Mutating an antibody Fv against sulfiredoxin

The target is sulfiredoxin from Schizosaccharomyces pombe (residues written without a prefix): MTSIHTGSNNNIVELDMSELIRPIPPVLDMNKVNSMMETMTGKTPPASCGLTSEDLEAGELPPVDVLTFKKSGKPYYFAFGGCHRLRAHDEAGRKKVRCKLVNCSPNTLRLYLGASANKFLDSD

The starting Fv (heavy chain H: and light chain L:, each numbered sequentially): VH: QVQLVQSGAEVKKPGASVKVSCKASGYTFTRYYIHWVRQAPGQGLEWMGYIFAIILLTKYNEKFRGKATMTSDTSASTAYMELSSLRSDDTAVYYCARSSQFKLTMDYWGQGTTVTVSS VL: DIVMTQSPSTLSASVGDRVTITCKASQDIYDQLAWYQQKPGKAPKLLISDASRLQSGVPSRFSGSGSGTEFTLTISSLQPDDFATYFCQQLYSENFTFGQGTKLEIK

Predicted starting complex, target first:
């Protein structure tokens, strides 16, 4: 289900926060997180200055890039970026987050995780 | 209610190994980092590394690489840390602690496992 | 590794006192600092995350401040339950190092 306008709506979905896998510890500046929470709660409008996302509605943040990977028929949703947006959603108690889905290969996973990916990729 | 329960105290001789367990309950075990932290007698806290069980990812403080091996059993919601080639200076309390994927602060801790290495 | 230096190492104070414990990072860690309380024989307990965010269930007499390289934990009016050892921890960069601890003793 897509509810978010983009150049290609087929790639935007809402996922449960509980479905995301963030395998890299976040590197955070809470000023950014707090600003995003203010946008999400409607206290301030989405920032329009310096942003190119004219598709955002009030209370929305840009979708988080999520790499999809299937292993043994089970989908995995990897968020390697978007740490500030994800923290803001978590702090706000939001159960869903807008995601831009991109399929990934085993080689792509190795690029992000290095040799650490091999235990996951080789398990069944 | 979130809880981390660790295995009991161990007394070992130099050269032996020990495997400490940390059983999680009250939350989805695989979706949180489990960190290991050690505290030598009368000393401060020292971060050893973490495991992220959903993808079998481990990260070690380089000081403990080759000394510590972190594993998990997702069906038992249990994290393990094995210490090899024990020496007297491995005597410490070893804690497990969890953090979320979105906030790394360690909000819940196990009660600690005392490992004593003596001849 | 980012070195976390706490001061003082030991602090003597009386019930009702206002106390301040400092933590200095060897490089900019933004606001990615936690404070923990540890009593003898017990696991550490999280007090403050993100330099200043009070953990649920922690009394409001505890507060944290700071960013960059210098951080403080303040207890506005000491209670008997507050005599413990306090640790800061940076969560900006692996390894996630702790300060050496500050023991808060009854005067």
């Amino acid at each position: 289900m897509t509810s978010i306008h983009t150049g290609s709506n087929n790639n935007i979905v809402e996922l449960d926060m509980s479905e995301l896998i963030r395998p890299i510890p976040p590197v955070l500046d809470m000023n950014k997180v707090n600003s995003m929470m203010e946008t999400m709660t409607g206290k301030t409008p989405p920032a329009s200055c310096g942003l190119t996302s004219e598709d955002l509605e009030a209370g929305e943040l840009p979708p988080v890039d999520v790499l999809t990977f299937k292993k043994s028929g089970k989908p995995y949703y990897f968020a390697f970026g978007g740490c500030h947006r994800l923290r803001a959603h978590d702090e706000a108690g939001r159960k869903k987050v807008r995601c831009k889905l991109v399929n990934c290969s085993p080689n792509t996973l190795r690029l992000y995780l290095g040799a650490s990916a091999n235990k996951f990729l080789d398990s069944d | 209610q979130v809880q981390l329960v660790q295995s009991g105290a161990e007394v070992k001789k130099p050269g032996a190994s020990v495997k400490v367990s940390c059983k999680a309950s009250g939350y989805t075990f695989t979706r949180y980092y489990i960190h290991w932290v050690r505290q030598a007698p009368g000393q401060g806290l020292e971060w050893m590394g973490y495991i992220f069980a959903i993808i079998l990812l481990t990260k070690y403080n380089e000081k403990f690489r080759g000394k510590a091996t972190m594993t998990s059993d997702t069906s038992a919601s249990t994290a393990y840390m094995e210490l090899s080639s024990l020496r007297s200076d491995d005597t410490a309390v070893y804690y497990c602690a969890r953090s979320s994927q979105f906030k790394l602060t360690m909000d819940y801790w196990g009660q600690g496992t005392t490992v004593t290495v003596s001849s | 590794d980012i070195v976390m230096t706490q001061s003082p190492s030991t602090l003597s104070a009386s019930v009702g006192d206002r106390v301040t414990i400092t933590c200095k990072a060897s490089q900019d860690i933004y606001d990615q600092l936690a404070w923990y309380q540890q009593k003898p024989g017990k696991a550490p307990k999280l007090l403050i995350s993100d330099a200043s965010r009070l953990q649920s269930g922690v009394p409001s007499r505890f507060s944290g401040s700071g960013s960059g390289t210098e951080f403080t934990l303040t207890i506005s009016s000491l209670q008997p339950d507050d005599f413990a050892t306090y640790f800061c921890q940076q969560l900006y960069s692996e390894n996630f190092t702790f300060g050496q601890g500050t023991k808060l003793e009854i005067k």

All structures and effects described here are computed, so they are plausible predictions that no measurement has confirmed.

1. What does H:I55Y + H:L56D do to the starting design? It is predicted to weaken binding greatly. Originally, H:Ile55 nestles among Ile21, Pro23, Phe78 and Phe120, and H:Leu56 rests against Lys119. The variant cannot be placed reliably on the target, so its contacts are unknown, though tyrosine may be too bulky or polar for that hydrophobic patch. The starting sequence remains the working design.

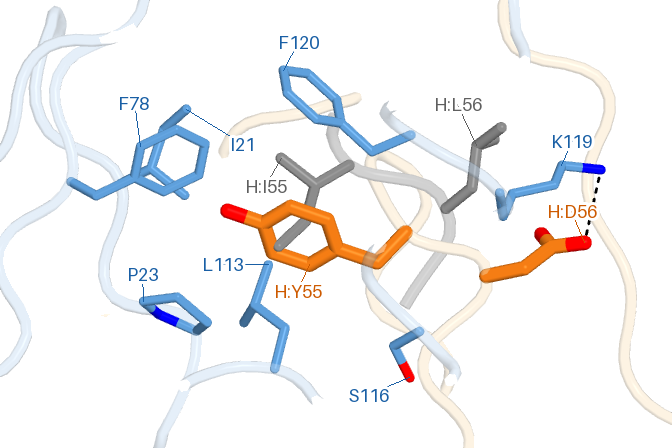
H:I55Y + H:L56D with Ile21, Phe78, Lys119 and Phe120; old side chains are gray, new ones orange and target residues blue. Each close-up shows one of several predicted models, with close polar atoms joined by dashes; a bond that most other predictions lack is treated as absent in the text.

2. How does H:L56Q + H:T58Y fare? Predicted affinity is lower, and the pair is dropped. H:Gln56 keeps leucine's contact with Lys119, and H:Tyr58 leans on that lysine, which threonine only grazed. Nearby, H:Ile55 loses Ile21, which may outweigh the added packing.

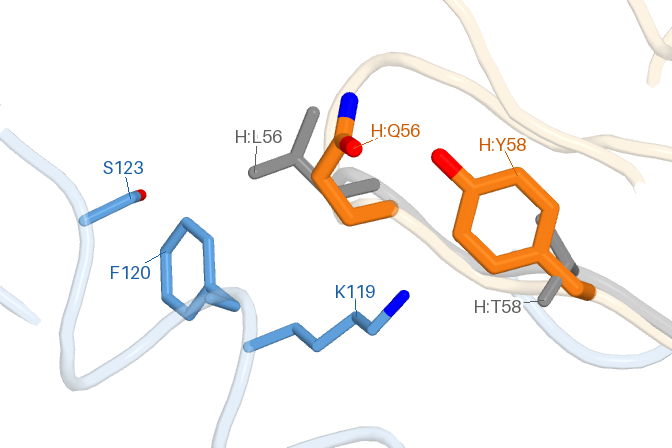
H:L56Q + H:T58Y with Lys119, Phe120 and Ser123.

3. What follows from H:Y33F + L:Y30I? A predicted gain follows, making this the working design. Without its hydroxyl, H:Phe33 gives up a hydrogen bond to the Arg22 backbone; it also leaves Pro25 and only brushes Arg22 and Pro23. L:Ile30 touches Asp29 as tyrosine did. An unfavorable pairing of L:Asp50 with Glu91 disappears, which may help, but contacts at the mutated positions do not explain the gain.

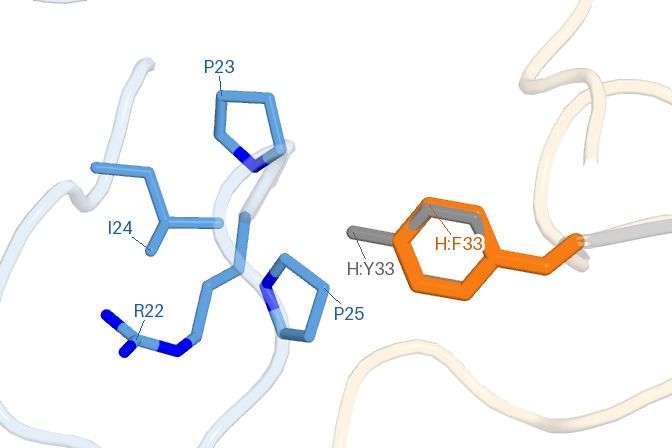
H:Y33F with Arg22, Pro23 and Pro25.

4. Does H:I55M + H:L57F change binding? Yes, it brings a large predicted loss and is discarded. H:Met55 keeps Pro23, Phe78 and Phe120 but trades Ile21 for Leu113, while H:Phe57 meets Ser116 instead of Pro23. H:Arg31 also loses hydrogen bonds to the Ser18 and Leu20 backbone. Both replacements are hydrophobic, so shape probably matters here too.

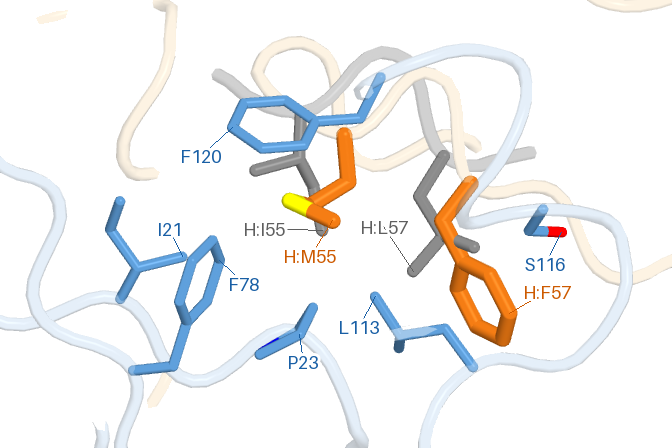
H:I55M + H:L57F with Ile21, Pro23, Leu113 and Ser116.

5. What about L:Q32F + L:Y92Q? Predicted affinity is much lower, so the working design stands. L:Phe32 still touches Leu28, but its ring cannot make glutamine's hydrogen bond to that residue's backbone. L:Gln92 scarcely reaches Val27, against which tyrosine rested. Either loss could be responsible.

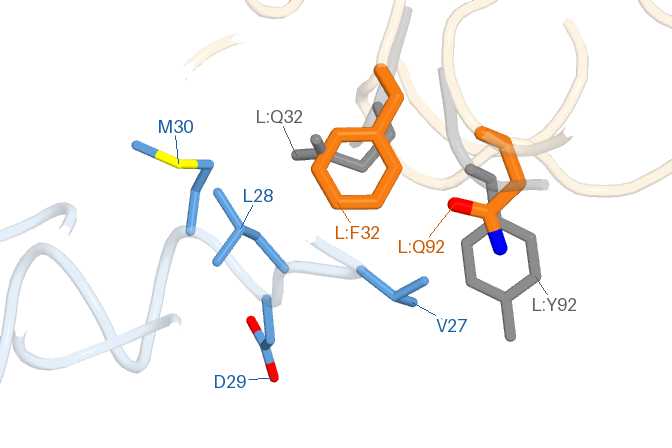
L:Q32F + L:Y92Q with Val27 and Leu28.

6. What is the effect of L:D31S + L:Q32N? The pair is predicted to strengthen binding and is carried forward. L:Asp31 touched Met30 and hydrogen-bonded to its backbone, but sat near the similarly negative Asp29. Serine makes little contact and carries no charge, while the shorter amide of L:Asn32 preserves the bond to the Leu28 backbone. Relief of repulsion is a plausible cause, though neither mutation is tested alone.

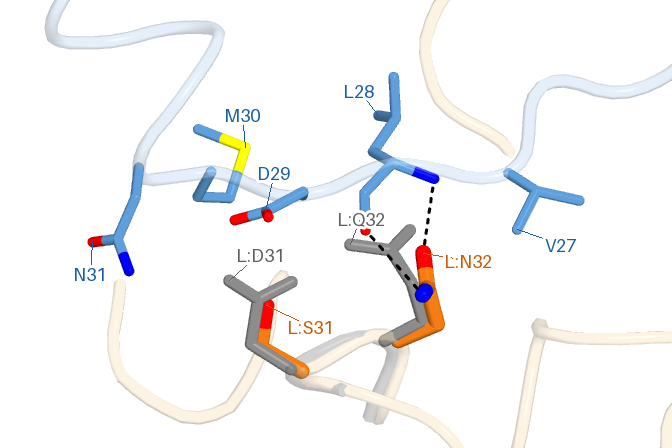
L:D31S + L:Q32N with Leu28, Asp29 and Met30.

7. How does H:K103T + H:L104M compare? Predicted affinity is slightly higher, and both mutations join the working design. H:Lys103 lay against Arg87, positive beside positive, whereas neutral threonine hardly engages it. H:Met104 covers Pro25 and Pro26 as leucine did. H:Phe102 regains packing against Arg87, and L:Asn32 settles against Leu28, so several small effects may add up.

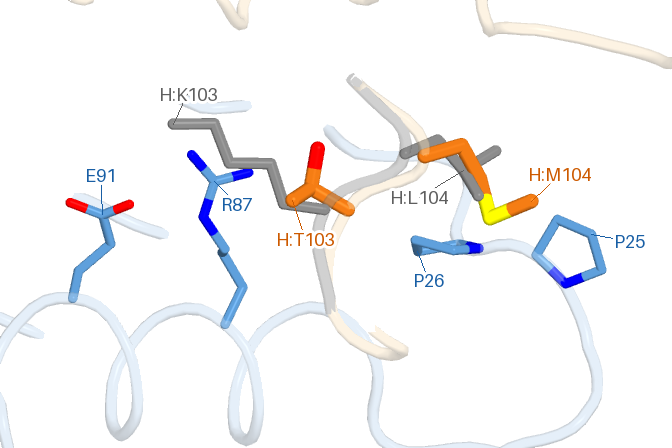
H:K103T + H:L104M with Pro25, Pro26 and Arg87.

8. What happens with H:L56G + H:T103K? Predicted binding is essentially unchanged, and the variant is not adopted. Glycine gives up most of leucine's contact with Lys119. The restored H:Lys103 again lies against Arg87, but now also forms a salt bridge with Glu91. That attraction may offset the repulsion and the lost packing.

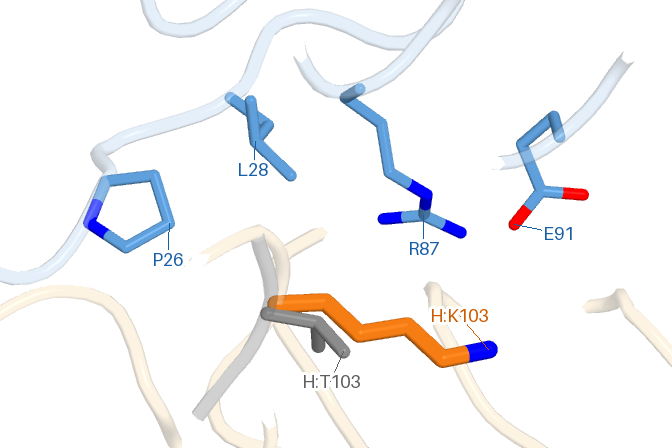
H:T103K with Arg87 and Glu91.

9. Where does H:I55D + H:Q101E lead? It leads to a large predicted loss and is set aside. In the working design, H:Ile55 occupies the hydrophobic patch and H:Gln101 hydrogen-bonds to the Leu20 and Arg22 backbone. No dependable arrangement emerges for the variant. Burying aspartate is probably costly, and glutamate lacks the amide that lets glutamine donate hydrogen bonds.

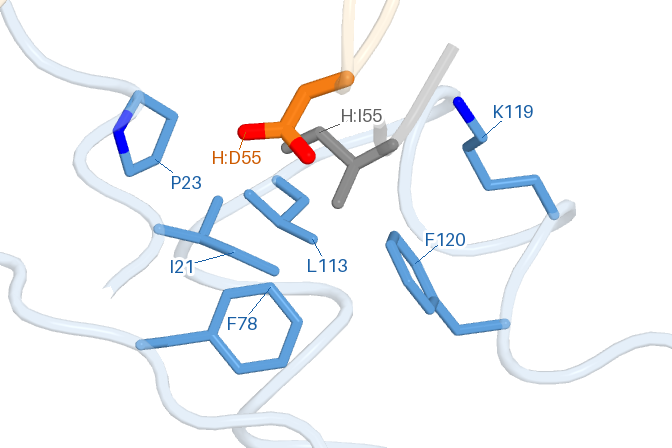
H:I55D with Ile21, Pro23, Phe78 and Phe120.

10. What does H:I54R + H:M104L do? It is predicted to weaken binding and is not kept. H:Arg54 retains isoleucine's contact with Ile21 and adds hydrogen bonds to the Ser18 and Leu20 backbone, but H:Arg31 loses its bonds to those same residues. The arginines may be competing. H:Leu104 touches the same prolines as methionine, though a contribution from that reversal cannot be excluded.

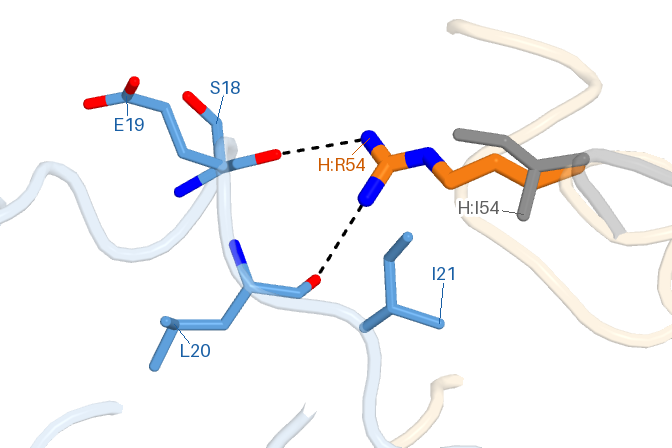
H:I54R with Ser18, Leu20 and Ile21.

11. Does H:R31Y + L:I30V make a difference? Predicted affinity stays about level, so the working design is retained. H:Tyr31 replaces arginine's hydrogen bonds to the Ser18, Glu19 and Leu20 backbone with packing against Ser18, Glu19 and Ile21. L:Val30 meets Asp29 as isoleucine did. The broad ring may compensate for the missing bonds.

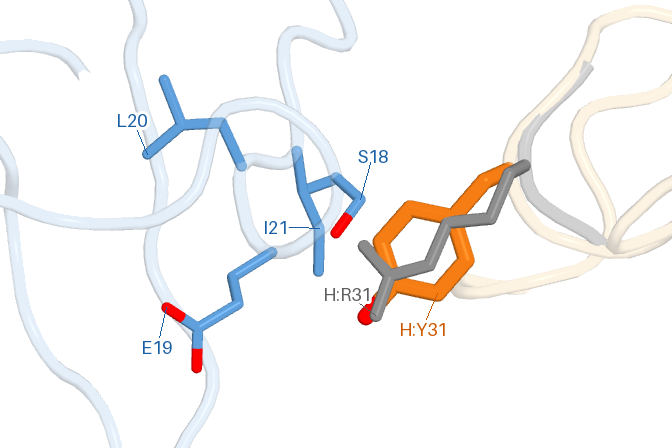
H:R31Y with Ser18, Glu19, Leu20 and Ile21.

12. How does the design respond to H:F33L + L:N32V? Binding is predicted to weaken sharply, and neither mutation stays. H:Phe33 rests on Pro23 in the working design, whereas leucine finds no lasting contact. L:Val32 loses asparagine's hydrogen bond to the Leu28 backbone and most of its packing. As in variant 5, losing that bond accompanies a large setback, suggesting that the amide matters.

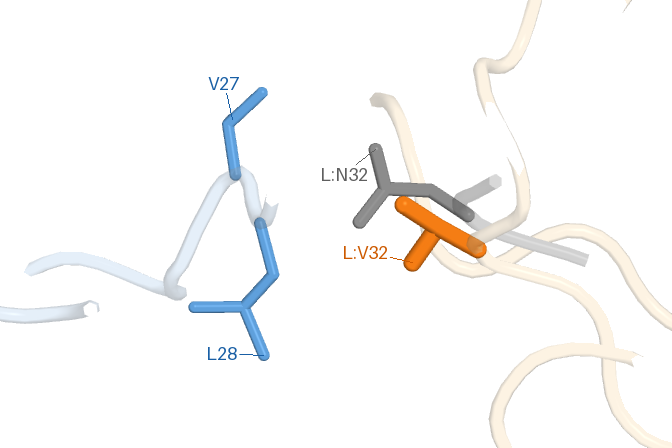
L:N32V with Val27 and Leu28.

13. What comes of H:F52L + L:N32S? The result is a predicted loss, and the pair is dropped. H:Phe52 spans Ile21 and Pro23, but the smaller leucine reaches only Pro23. L:Ser32, although polar, seems too short to keep the Leu28 hydrogen bond and merely skims the surface. H:Arg31 also loses its bonds to Ser18 and Leu20.

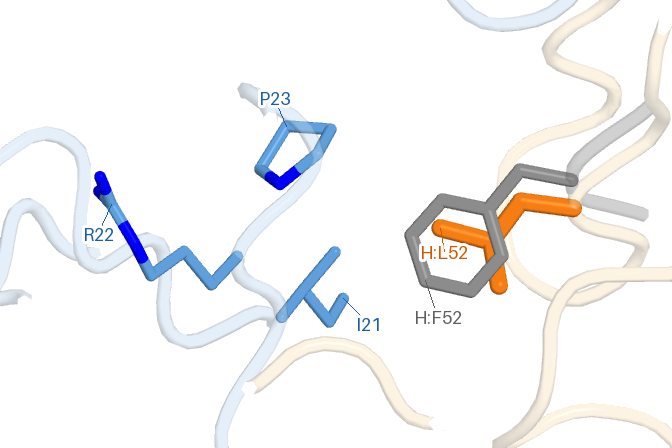
H:F52L with Ile21, Arg22 and Pro23.

14. How does H:R31K + H:L57Y turn out? Predicted affinity is lower, leaving the working design in place. H:Lys31 keeps the charge and the backbone bond to Ser18, but loses those to Glu19 and Leu20, perhaps because it lacks arginine's broad array of donors. H:Tyr57 leaves Pro23 for Leu113 and Ser116, echoing the phenylalanine in variant 4.

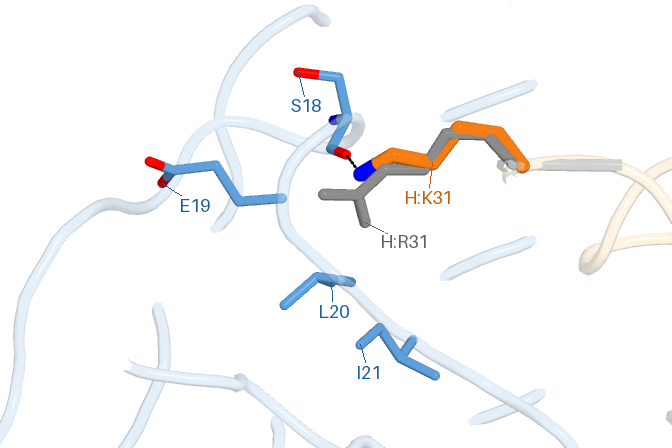
H:R31K with Ser18, Glu19 and Leu20.

15. What does H:Q101W + H:M104V bring? It brings a large predicted loss and is discarded. H:Trp101 lies against Met17, Ser18, Leu20 and Ile21 but forfeits glutamine's hydrogen bonds to the Leu20 and Arg22 backbone. The shorter H:Val104 holds Pro25 and loses Pro26. H:Phe102 also parts from Leu86, so the bulky ring may disturb its neighbors.

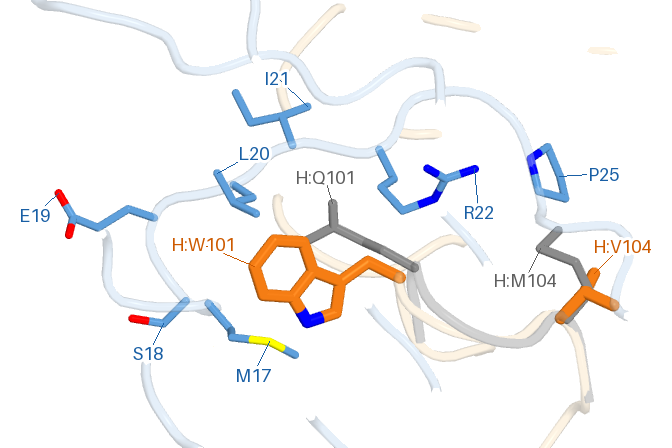
H:Q101W + H:M104V with Met17, Leu20, Arg22 and Pro25.

16. What is the result of H:I55E + L:E94W? Predicted affinity is far lower, and the variant is set aside. H:Glu55 abandons isoleucine's hydrophobic partners for a salt bridge with Lys119. L:Trp94 makes no persistent contact, where glutamate grazed Pro25. The new charge pair appears to be a poor substitute for filling the patch.

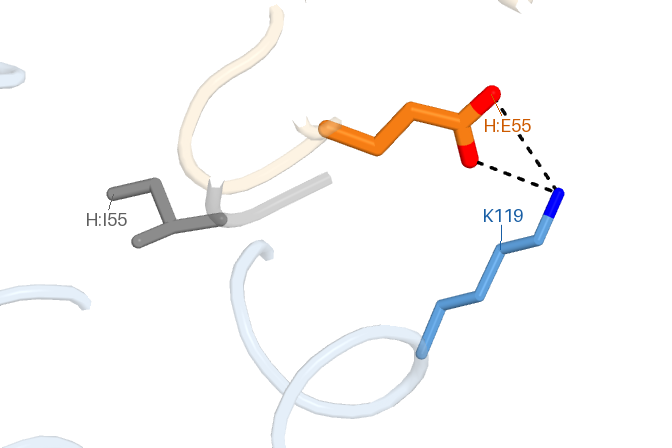
H:I55E with Lys119, the old binder overlaid on the new pose.

17. How does H:Y50V + L:E94F affect binding? It is predicted to weaken binding and is not adopted. H:Tyr50 lies against Pro25, whereas valine has no stable hold on the target. L:Phe94 now presses on that proline, which glutamate only brushed, but a ring supplied by the light chain apparently does not replace the one removed.

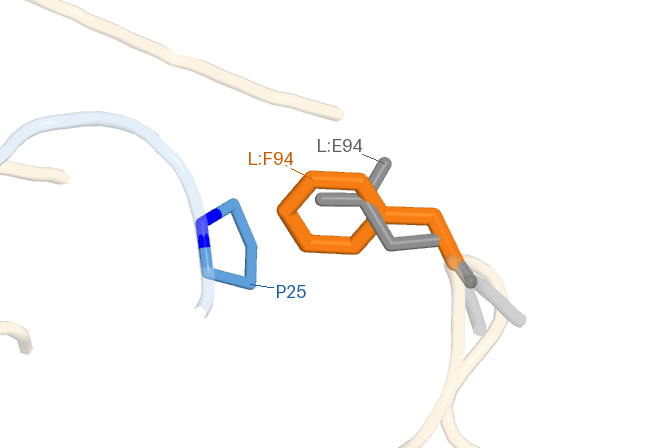
L:E94F with Pro25.

The best design overall is variant 7, which carries H:Y33F + H:K103T + H:L104M + L:Y30I + L:D31S + L:Q32N and has much higher predicted affinity than the start.

Its sequence: VH: QVQLVQSGAEVKKPGASVKVSCKASGYTFTRYFIHWVRQAPGQGLEWMGYIFAIILLTKYNEKFRGKATMTSDTSASTAYMELSSLRSDDTAVYYCARSSQFTMTMDYWGQGTTVTVSS VL: DIVMTQSPSTLSASVGDRVTITCKASQDIISNLAWYQQKPGKAPKLLISDASRLQSGVPSRFSGSGSGTEFTLTISSLQPDDFATYFCQQLYSENFTFGQGTKLEIK

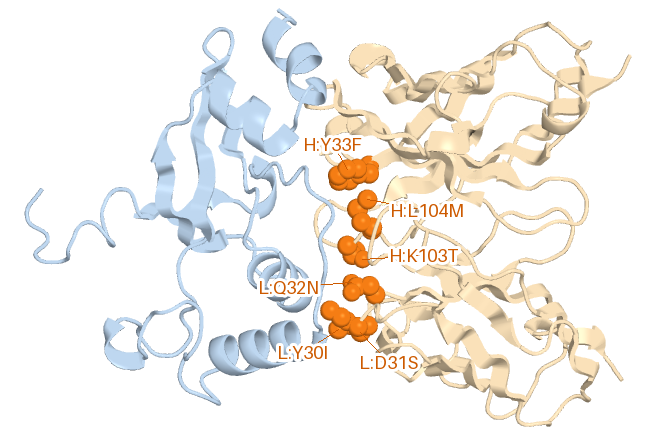
The final complex, with the target pale blue, the binder pale orange and side chains that differ from the start as orange spheres.

Against this target, the predictions favor closely fitted hydrophobic side chains along the stretch from Ile21 to Val27. H:Ile55 fills the patch formed with Phe78 and Phe120, H:Phe52 and H:Leu57 meet Pro23, H:Tyr50 and H:Met104 cover Pro25, and L:Tyr92 rests on Val27. They also favor amides that hydrogen-bond to the target's backbone: H:Gln101 at Leu20 and Arg22, and L:Asn32 at Leu28. H:Arg31 bonds to backbone too, though tyrosine appears tolerated there. H:Phe102 against Met17 and Leu86, and the salt bridges from L:Asp50 to Arg87 and L:Arg53 to Glu91, belong to the modelled interface but are never varied.

Small neutral residues seem to suit L:31 near Asp29 and, less clearly, H:103 near Arg87. The predictions argue against charge or a different shape at H:55, aromatic rings at H:57, smaller replacements for the rings at H:33, H:50 and H:52, and removal of either amide. Because the mutations come in pairs, each single-position preference remains an inference.